Editing a minibinder against a Hydrogenophaga type III secretion chaperone

The site on this type III secretion system chaperone from Hydrogenophaga poses a mixed chemical problem. It is rich in acidic side chains, yet these are interspersed with arginines, aromatic rings and aliphatic patches, so a binder must accommodate charged and nonpolar groups side by side. All structures here are computed, and every statement about binding rests on a prediction for the interface, not on a measurement.

Target sequence: MEKPMNTDDVIQAIATAMGVPELRLDEHGCARLRVDDRLDVNFEASGSSHLLHVYCTLGPVPSADRERTFEQLLMANLFGADTGGATLAIDAEFNEVVLCTDVGNHGWTNELIMSRLQRFIDAAETWQERFAAPQSTAASTDPRPPAAPSFLHV

Starting 69-residue minibinder: MRKIKALKSPSDEVLKYIKDFDFDPETNRVKPKPDKPDSLEFLRYYADGSGGAGFSRILIKLFKKLLKQ

Here is the predicted structure of the unmutated complex.
């Protein structure tokens, strides 16, 4: 590859690989995909134009047990093992948990970009179930055995 | 197999609400004007349920573009 991909090239590669040819950065460098009718993945071109920010909101920070929630998020971030290599963060202004990462155009192949994006989406969907509306809590019956939830792994 | 679709211009959607927020360039943060609610229902009202973090990042980008002029 003799030329590095710019952020428009990265978005086009994603659009092609995901079969969504209409995906493109808007006039302010933003794009959004909806995955499985429930996860909005946001793309934002960096000011330097060589990194594409990728992020999604996972749900509101719970009003109860906030300290335990923050501890679990910090533990999950350790070396990226429970986040698909992305970062869990808090937007305090809107009281939301966010998963974010960057995909770079320097030396990245389309295969690497898509692998990173696939891991991001998988992690985001897993974590979004944690922060979804209360009816998603199966408090009386857990359909999966308690494999230690990823929130408790370090 | 995932179901995936591209959504309409995110920045155009957020731009509709720029007048309801203040921007602090020293902290690079936005917040609703004092006469606006700051609850999660306020966020859903303005952000179409897609969440405030994506909304705030785009809003900051829009404010910064305005300040360059």

The binder's first strand pairs with the target strand carrying Arg32 and Arg34, while its third helix lies near target Cys30, Glu44, Tyr55 and Phe94. All edits are in the binder. Each mutant is compared with the parent, the best design up to that point.

Lys31Tyr+Lys61Trp replaces one lysine with no steady target contact and another that forms a salt bridge with target Glu44, rests on Cys30 and hydrogen bonds to the Ala45 backbone. The mutant is predicted to bind much worse, and no reliable complex emerges. Tryptophan cannot supply the salt bridge, a plausible cause, although the edits are not separated.

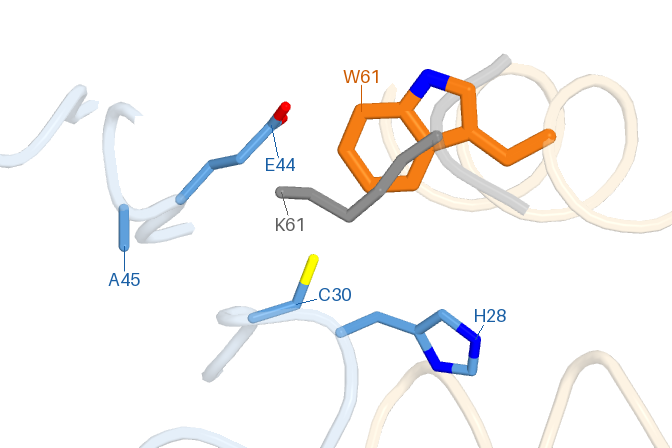
Lys61Trp near target Cys30, Glu44 and Ala45, with the old side chain gray, the new one orange and target residues blue. Only one of the repeated predictions is pictured each time, with dashes for its possible hydrogen bonds; a bond that most other predictions lack is treated as absent in the text.

In Ser11Trp+Arg57Tyr, the original serine hydrogen bonds to target Asp26 and touches His28, and the arginine pairs with target Glu44 and lies on Tyr55. Predicted binding is worse, with the placement uncertain. The rings may crowd the serine's site or cost the arginine's charge pairing.

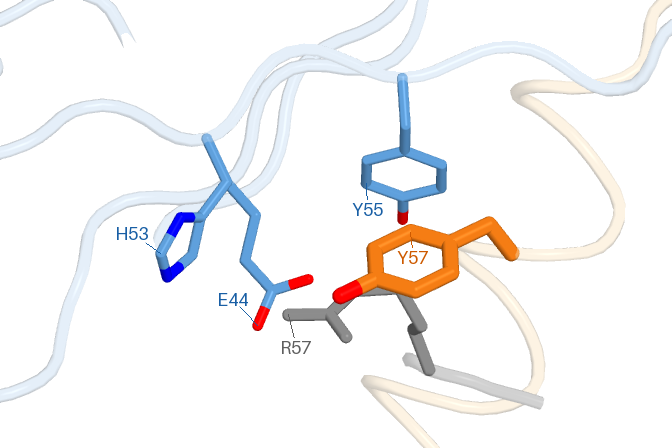
Arg57Tyr, overlaid on the parent's pose, near target Glu44 and Tyr55.

Ser9Gln+Ser11Asp+Leu62Ile changes both serines that hydrogen bond to target Asp26, along with a leucine against target His28. This is a much poorer predicted binder, and the model cannot place it with confidence. An aspartate beside target Asp26 could be repelled, and glutamine may be too long to copy the serine's bond.

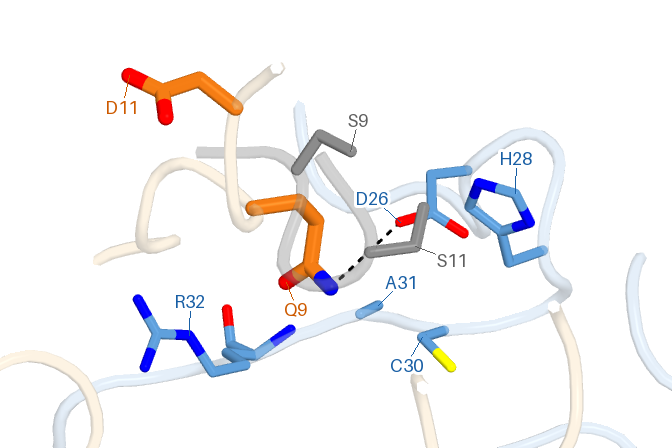
Ser9Gln+Ser11Asp near target Asp26, His28 and Arg32.

Leu40Ile+Ile58Val alters a leucine that grazes target Phe94 and Asn95 and an isoleucine resting on target Cys30. Predicted binding is essentially unchanged, so the parent stays. Binder Ile40 meets target Phe94 and binder Val58 still reaches target Cys30, suggesting that these conservative edits preserve the nonpolar fit.

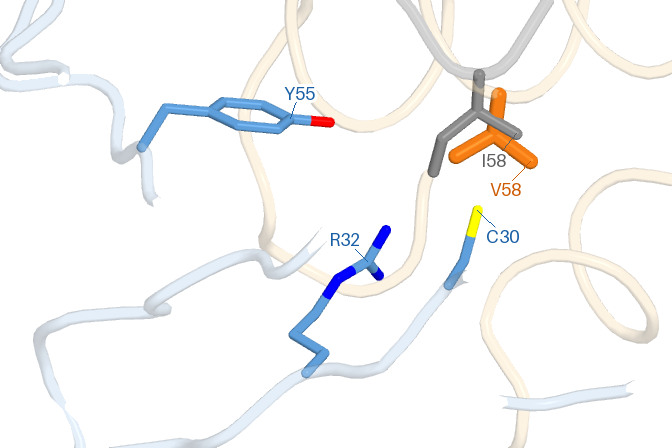
Ile58Val near target Cys30, Arg32 and Tyr55.

Arg29Glu+Leu40Val+Arg57Lys involves the arginines paired with target Glu93 and Glu44, respectively, and the leucine near target Phe94. The mutant is predicted to bind far worse and has no dependable pose. Charge reversal opposite target Glu93 is one likely cost. Lysine keeps the charge at binder position 57, but may not reproduce arginine's reach and flat end group.

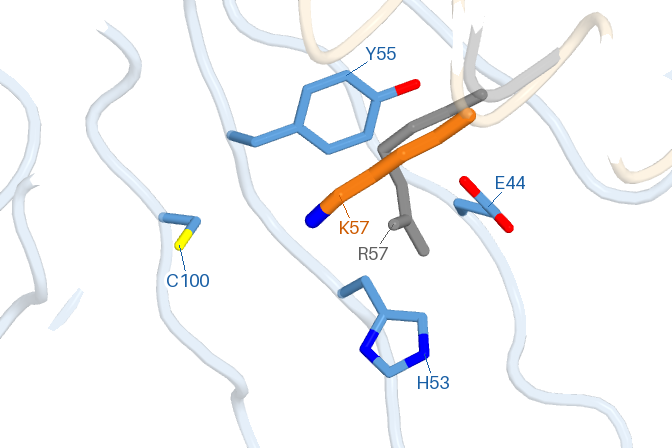
Arg57Lys, overlaid on the parent's pose, near target Glu44 and Tyr55.

Phe21Lys+Gly52Lys replaces a phenylalanine without steady target contact and a glycine whose backbone hydrogen bonds to target Glu96. The result is a far poorer predicted binder with no settled position on the target. There may be no room for lysine at the glycine's site, or losing the phenylalanine may disturb the binder's fold.

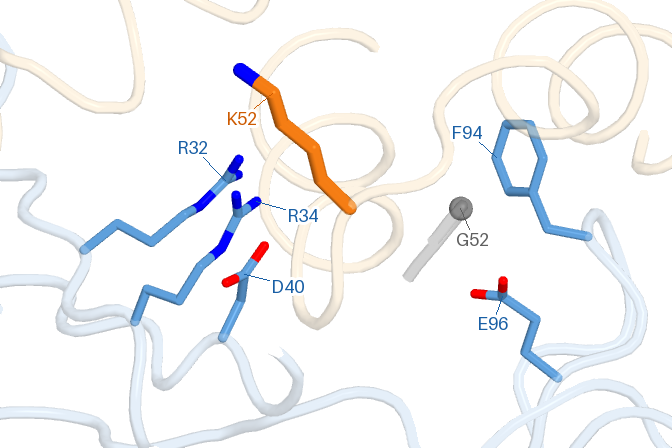
Gly52Lys, overlaid on the parent's pose, near target Arg32, Arg34, Asp40 and Glu96.

Pro10Asn+Ser11Thr+Ala53Leu changes a proline lying on target Cys30, Ala31 and Arg32, the serine at target Asp26 and His28, and an alanine whose backbone bonds to target Glu96. This mutant is predicted to bind better and becomes the parent. The asparagine touches only target Arg32 and the threonine only His28, but the leucine reaches target Tyr55, Asp91 and Val98. Filling this partly nonpolar patch probably helps, though no edit is tested alone.

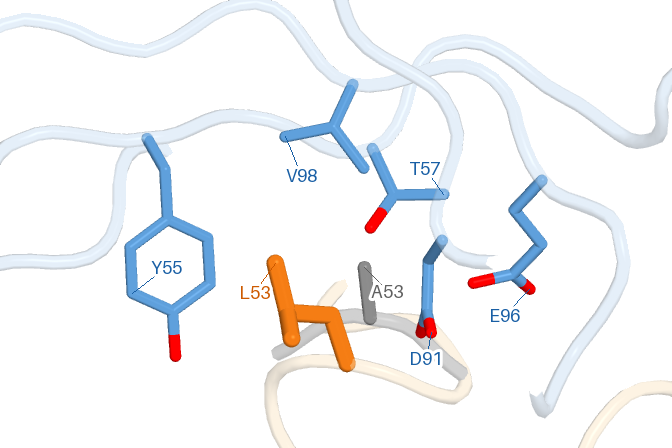
Ala53Leu near target Tyr55, Asp91 and Val98.

In Leu7Ile+Arg57Leu, the original leucine pairs its backbone with target Arg32 and lies along Arg32, Leu33 and Arg34, while the arginine holds target Glu44. Predicted binding is much worse. The isoleucine keeps the backbone pairing but misses target Leu33, and the new leucine touches target Glu44 and Tyr55 without a salt bridge. Nonpolar contact seems a poor substitute for that charge pair.

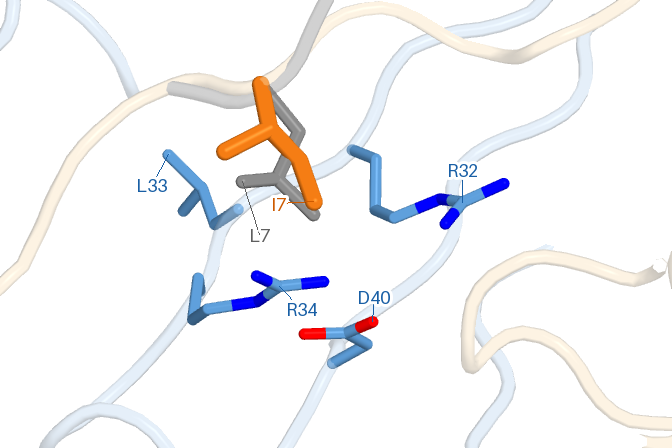
Leu7Ile near target Arg32, Leu33 and Arg34.

Leu7Ser+Gly54Thr+Leu62Ile edits the same strand leucine, a glycine just brushing target Tyr55 and a leucine now only skimming target His28. The mutant is predicted to bind much worse. The serine hydrogen bonds to target Arg32, the threonine bonds to target Asn42, and the isoleucine stays marginal. The new bonds may not repay the loss of leucine's cover over the target strand.

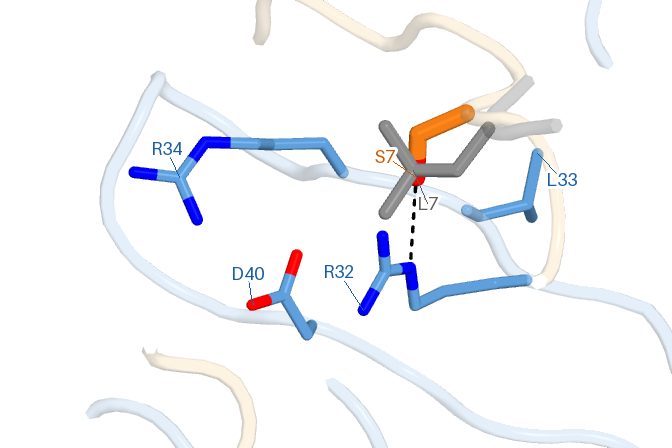
Leu7Ser near target Arg32, Leu33 and Arg34.

Val30Tyr+Arg44Lys replaces a valine at the fringe of target Glu93 and an arginine lying against target Phe94. It is a much poorer predicted binder, for which no trustworthy complex forms. Lysine may cover the ring less well than arginine, or tyrosine may be too bulky, but the cause remains open.

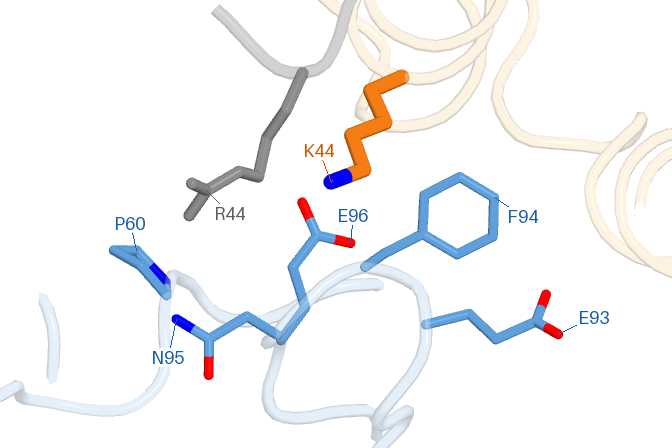
Arg44Lys near target Glu93, Phe94 and Glu96.

Thr11Asn+Arg57His+Ile58Phe changes the residues that meet target His28, Glu44 and Cys30, respectively. This combination is predicted to bind far worse. The binder shifts, with the asparagine bonding to target Asp26, the histidine lying on Tyr55 and the phenylalanine spreading across His28, Cys30 and Glu44. The arginine's salt bridge is gone, and the large phenyl ring may displace the helix.

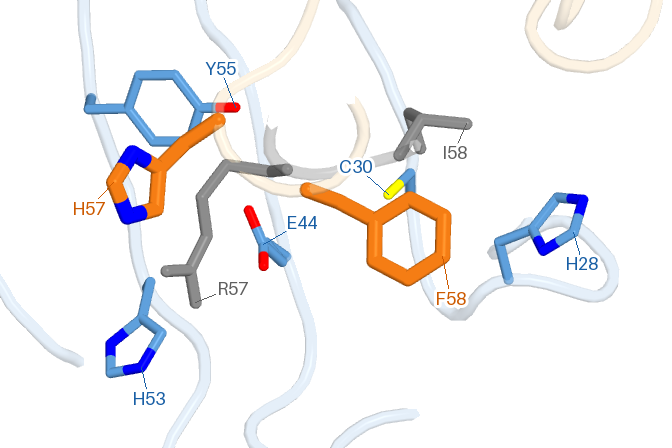
Arg57His+Ile58Phe near target His28, Cys30, Glu44 and Tyr55.

Asn10Ala+Gly54Ala replaces the asparagine on target Arg32 and the glycine close to target Tyr55. The mutant is a better predicted binder and is adopted as the parent. Binder Ala10 hardly reaches the target, but Ala54 settles against target Tyr55, and binder Ser50 gains hydrogen bonds to target Asp40. Alanine favors helices, and its methyl group may fill a gap at binder position 54 too small for the threonine tried earlier.

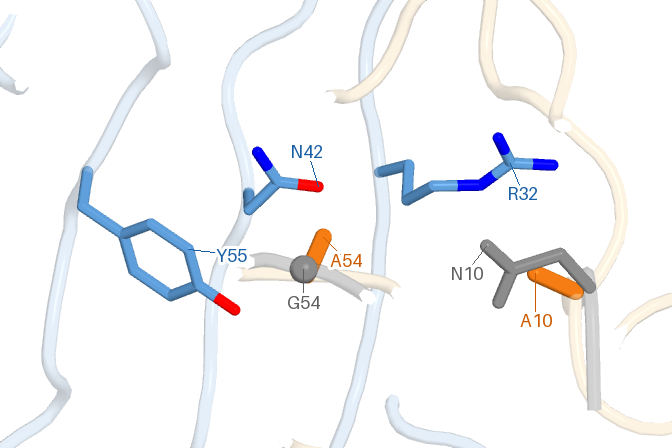
Asn10Ala+Gly54Ala near target Arg32, Asn42 and Tyr55.

Lys8Trp+Leu40Val+Lys61Arg alters a lysine whose backbone bonds to target Arg32, the leucine now resting on target Phe94, and the lysine spanning target His28, Cys30 and Glu44. Predicted binding is far worse. Neither tryptophan nor valine makes steady target contact. The arginine keeps the salt bridge and a bond to the target His28 backbone, but no longer lies against His28 or Cys30, suggesting that fit matters here as well as charge.

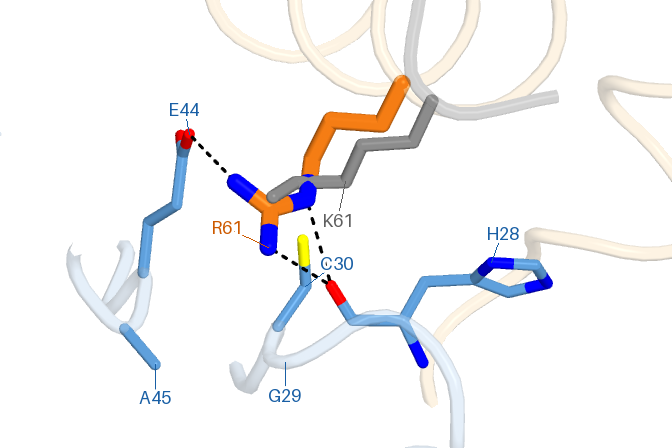
Lys61Arg near target His28, Cys30 and Glu44.

Lys8Pro+Tyr46Asp changes that same backbone-bonded lysine and a tyrosine with no steady target contact. The mutant is predicted to bind much better, and both edits are carried forward. Proline keeps the bond to target Arg32, while the aspartate makes no steady contact. Elsewhere, binder Thr11 gains a hydrogen bond to target His28, and binder Arg29 loses its salt bridge to target Glu93. The contacts do not explain so large a gain, though proline may stiffen the loop in a suitable shape.

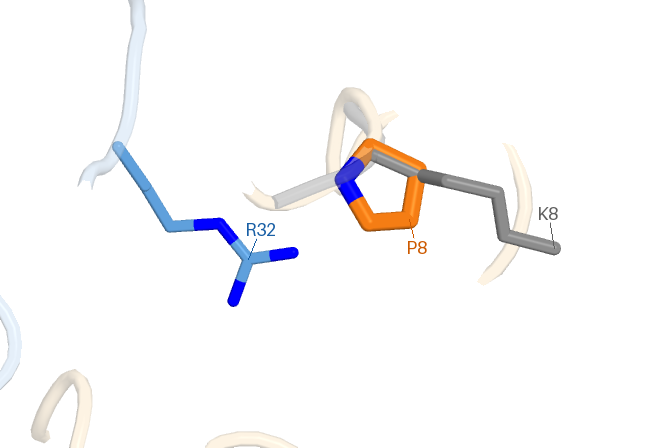
Lys8Pro beside target Arg32.

Lys5Glu+Pro8Gly replaces the new proline, bonded to target Arg32, and a lysine that pairs its backbone with target Arg34 and lies along its side chain. This is a far poorer predicted binder. The glutamate keeps the backbone pairing but sits near the like charge of target Asp37, and the glycine loses the bond to target Arg32. Repulsion and a looser loop could both contribute.

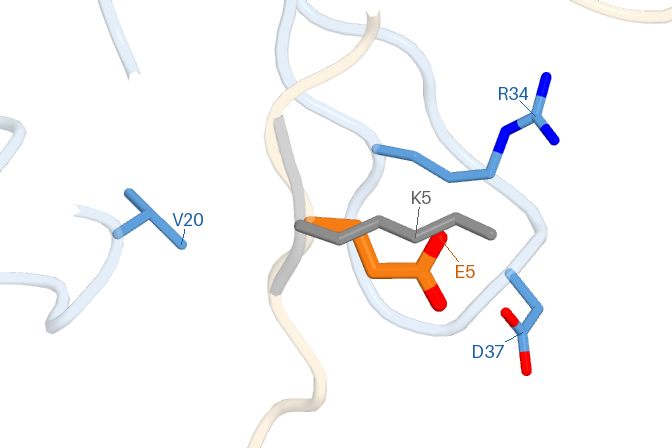
Lys5Glu near target Val20, Arg34 and Asp37.

In Ser9His+Thr11Tyr, the original residues hydrogen bond to target Asp26 and His28, respectively. The mutant is predicted to bind much worse. The histidine rests on target Arg32 instead, while the tyrosine bonds to target Asp26 and lies against His28. Binder Ser50 also loses hydrogen bonds to target Asp40 and Asn42, so the larger rings may unsettle the wider interface.

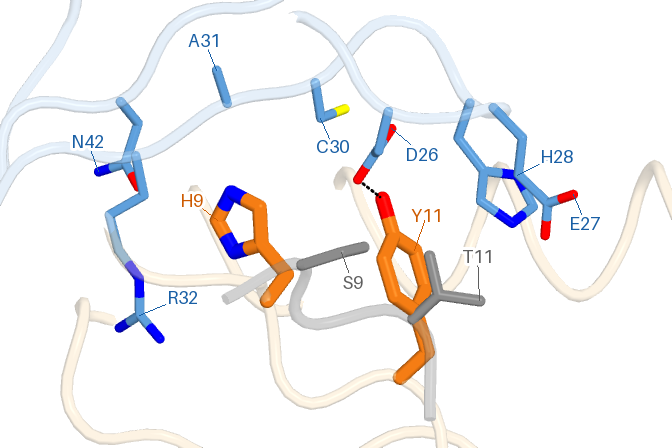
Ser9His+Thr11Tyr near target Asp26, His28 and Arg32.

Ala6Val+Ser50Ala+Leu53Gln edits an alanine on target Glu22 and Leu23, the serine bonded to target Arg32, Asp40 and Asn42, and the leucine on target Tyr55, Asp91 and Val98. Predicted binding is far worse. The valine adds contact with target Val20 and Leu33, but the new alanine and glutamine only graze the target. Losing the serine's hydrogen bonds and the leucine's packing probably outweighs any gain.

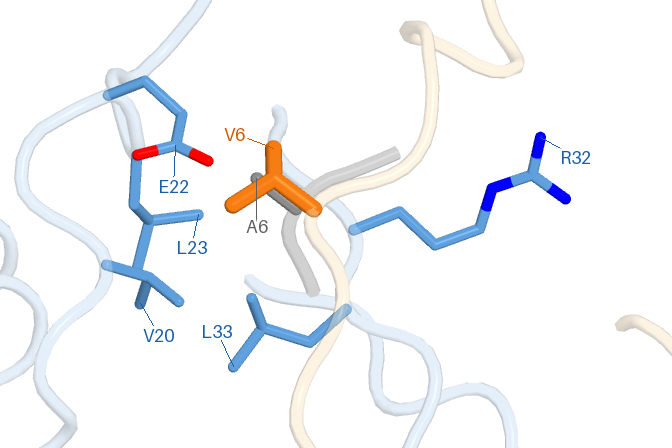
Ala6Val near target Val20, Glu22, Leu23 and Leu33.

The best design overall is the Lys8Pro+Tyr46Asp mutant, which differs from the start by Lys8Pro+Pro10Ala+Ser11Thr+Tyr46Asp+Ala53Leu+Gly54Ala. It is predicted to bind much better than the starting design, with a confidently modelled interface.

Final sequence: MRKIKALPSATDEVLKYIKDFDFDPETNRVKPKPDKPDSLEFLRYDADGSGGLAFSRILIKLFKKLLKQ

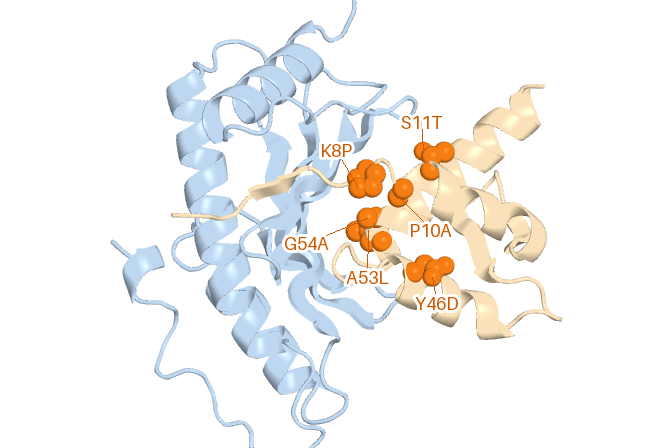
The final complex, with the target pale blue, the binder pale orange and side chains that differ from the start as orange spheres.

The predictions favor a binder that pairs its backbone with target Asp36, Arg34 and Arg32, keeps leucine at binder position 7 and follows it with proline. In the model, binder Arg2 and Lys3 meet the target's acidic Asp36, Asp37, Asp122 and Glu125, and binder Ile4 covers target Met18, Val20 and Leu33, although these residues go unedited. Small hydroxyl side chains suit binder positions 9 and 11, opposite target Asp26 and His28, and position 50, opposite target Asp40. Along the third helix, the favored binder residues are Leu53 on target Tyr55 and Val98, a small Ala54, an aliphatic residue at 58 on target Cys30, and Arg57 and Lys61 paired with target Glu44. Binder Leu40 and Arg44 cover target Phe94.

Because every mutant combines edits, these assignments remain inferences. With that limit, the predictions argue against aromatic rings at binder positions 8, 9, 11, 57, 58 and 61, against acidic side chains facing the target's carboxylates, and against assuming that lysine and arginine are interchangeable.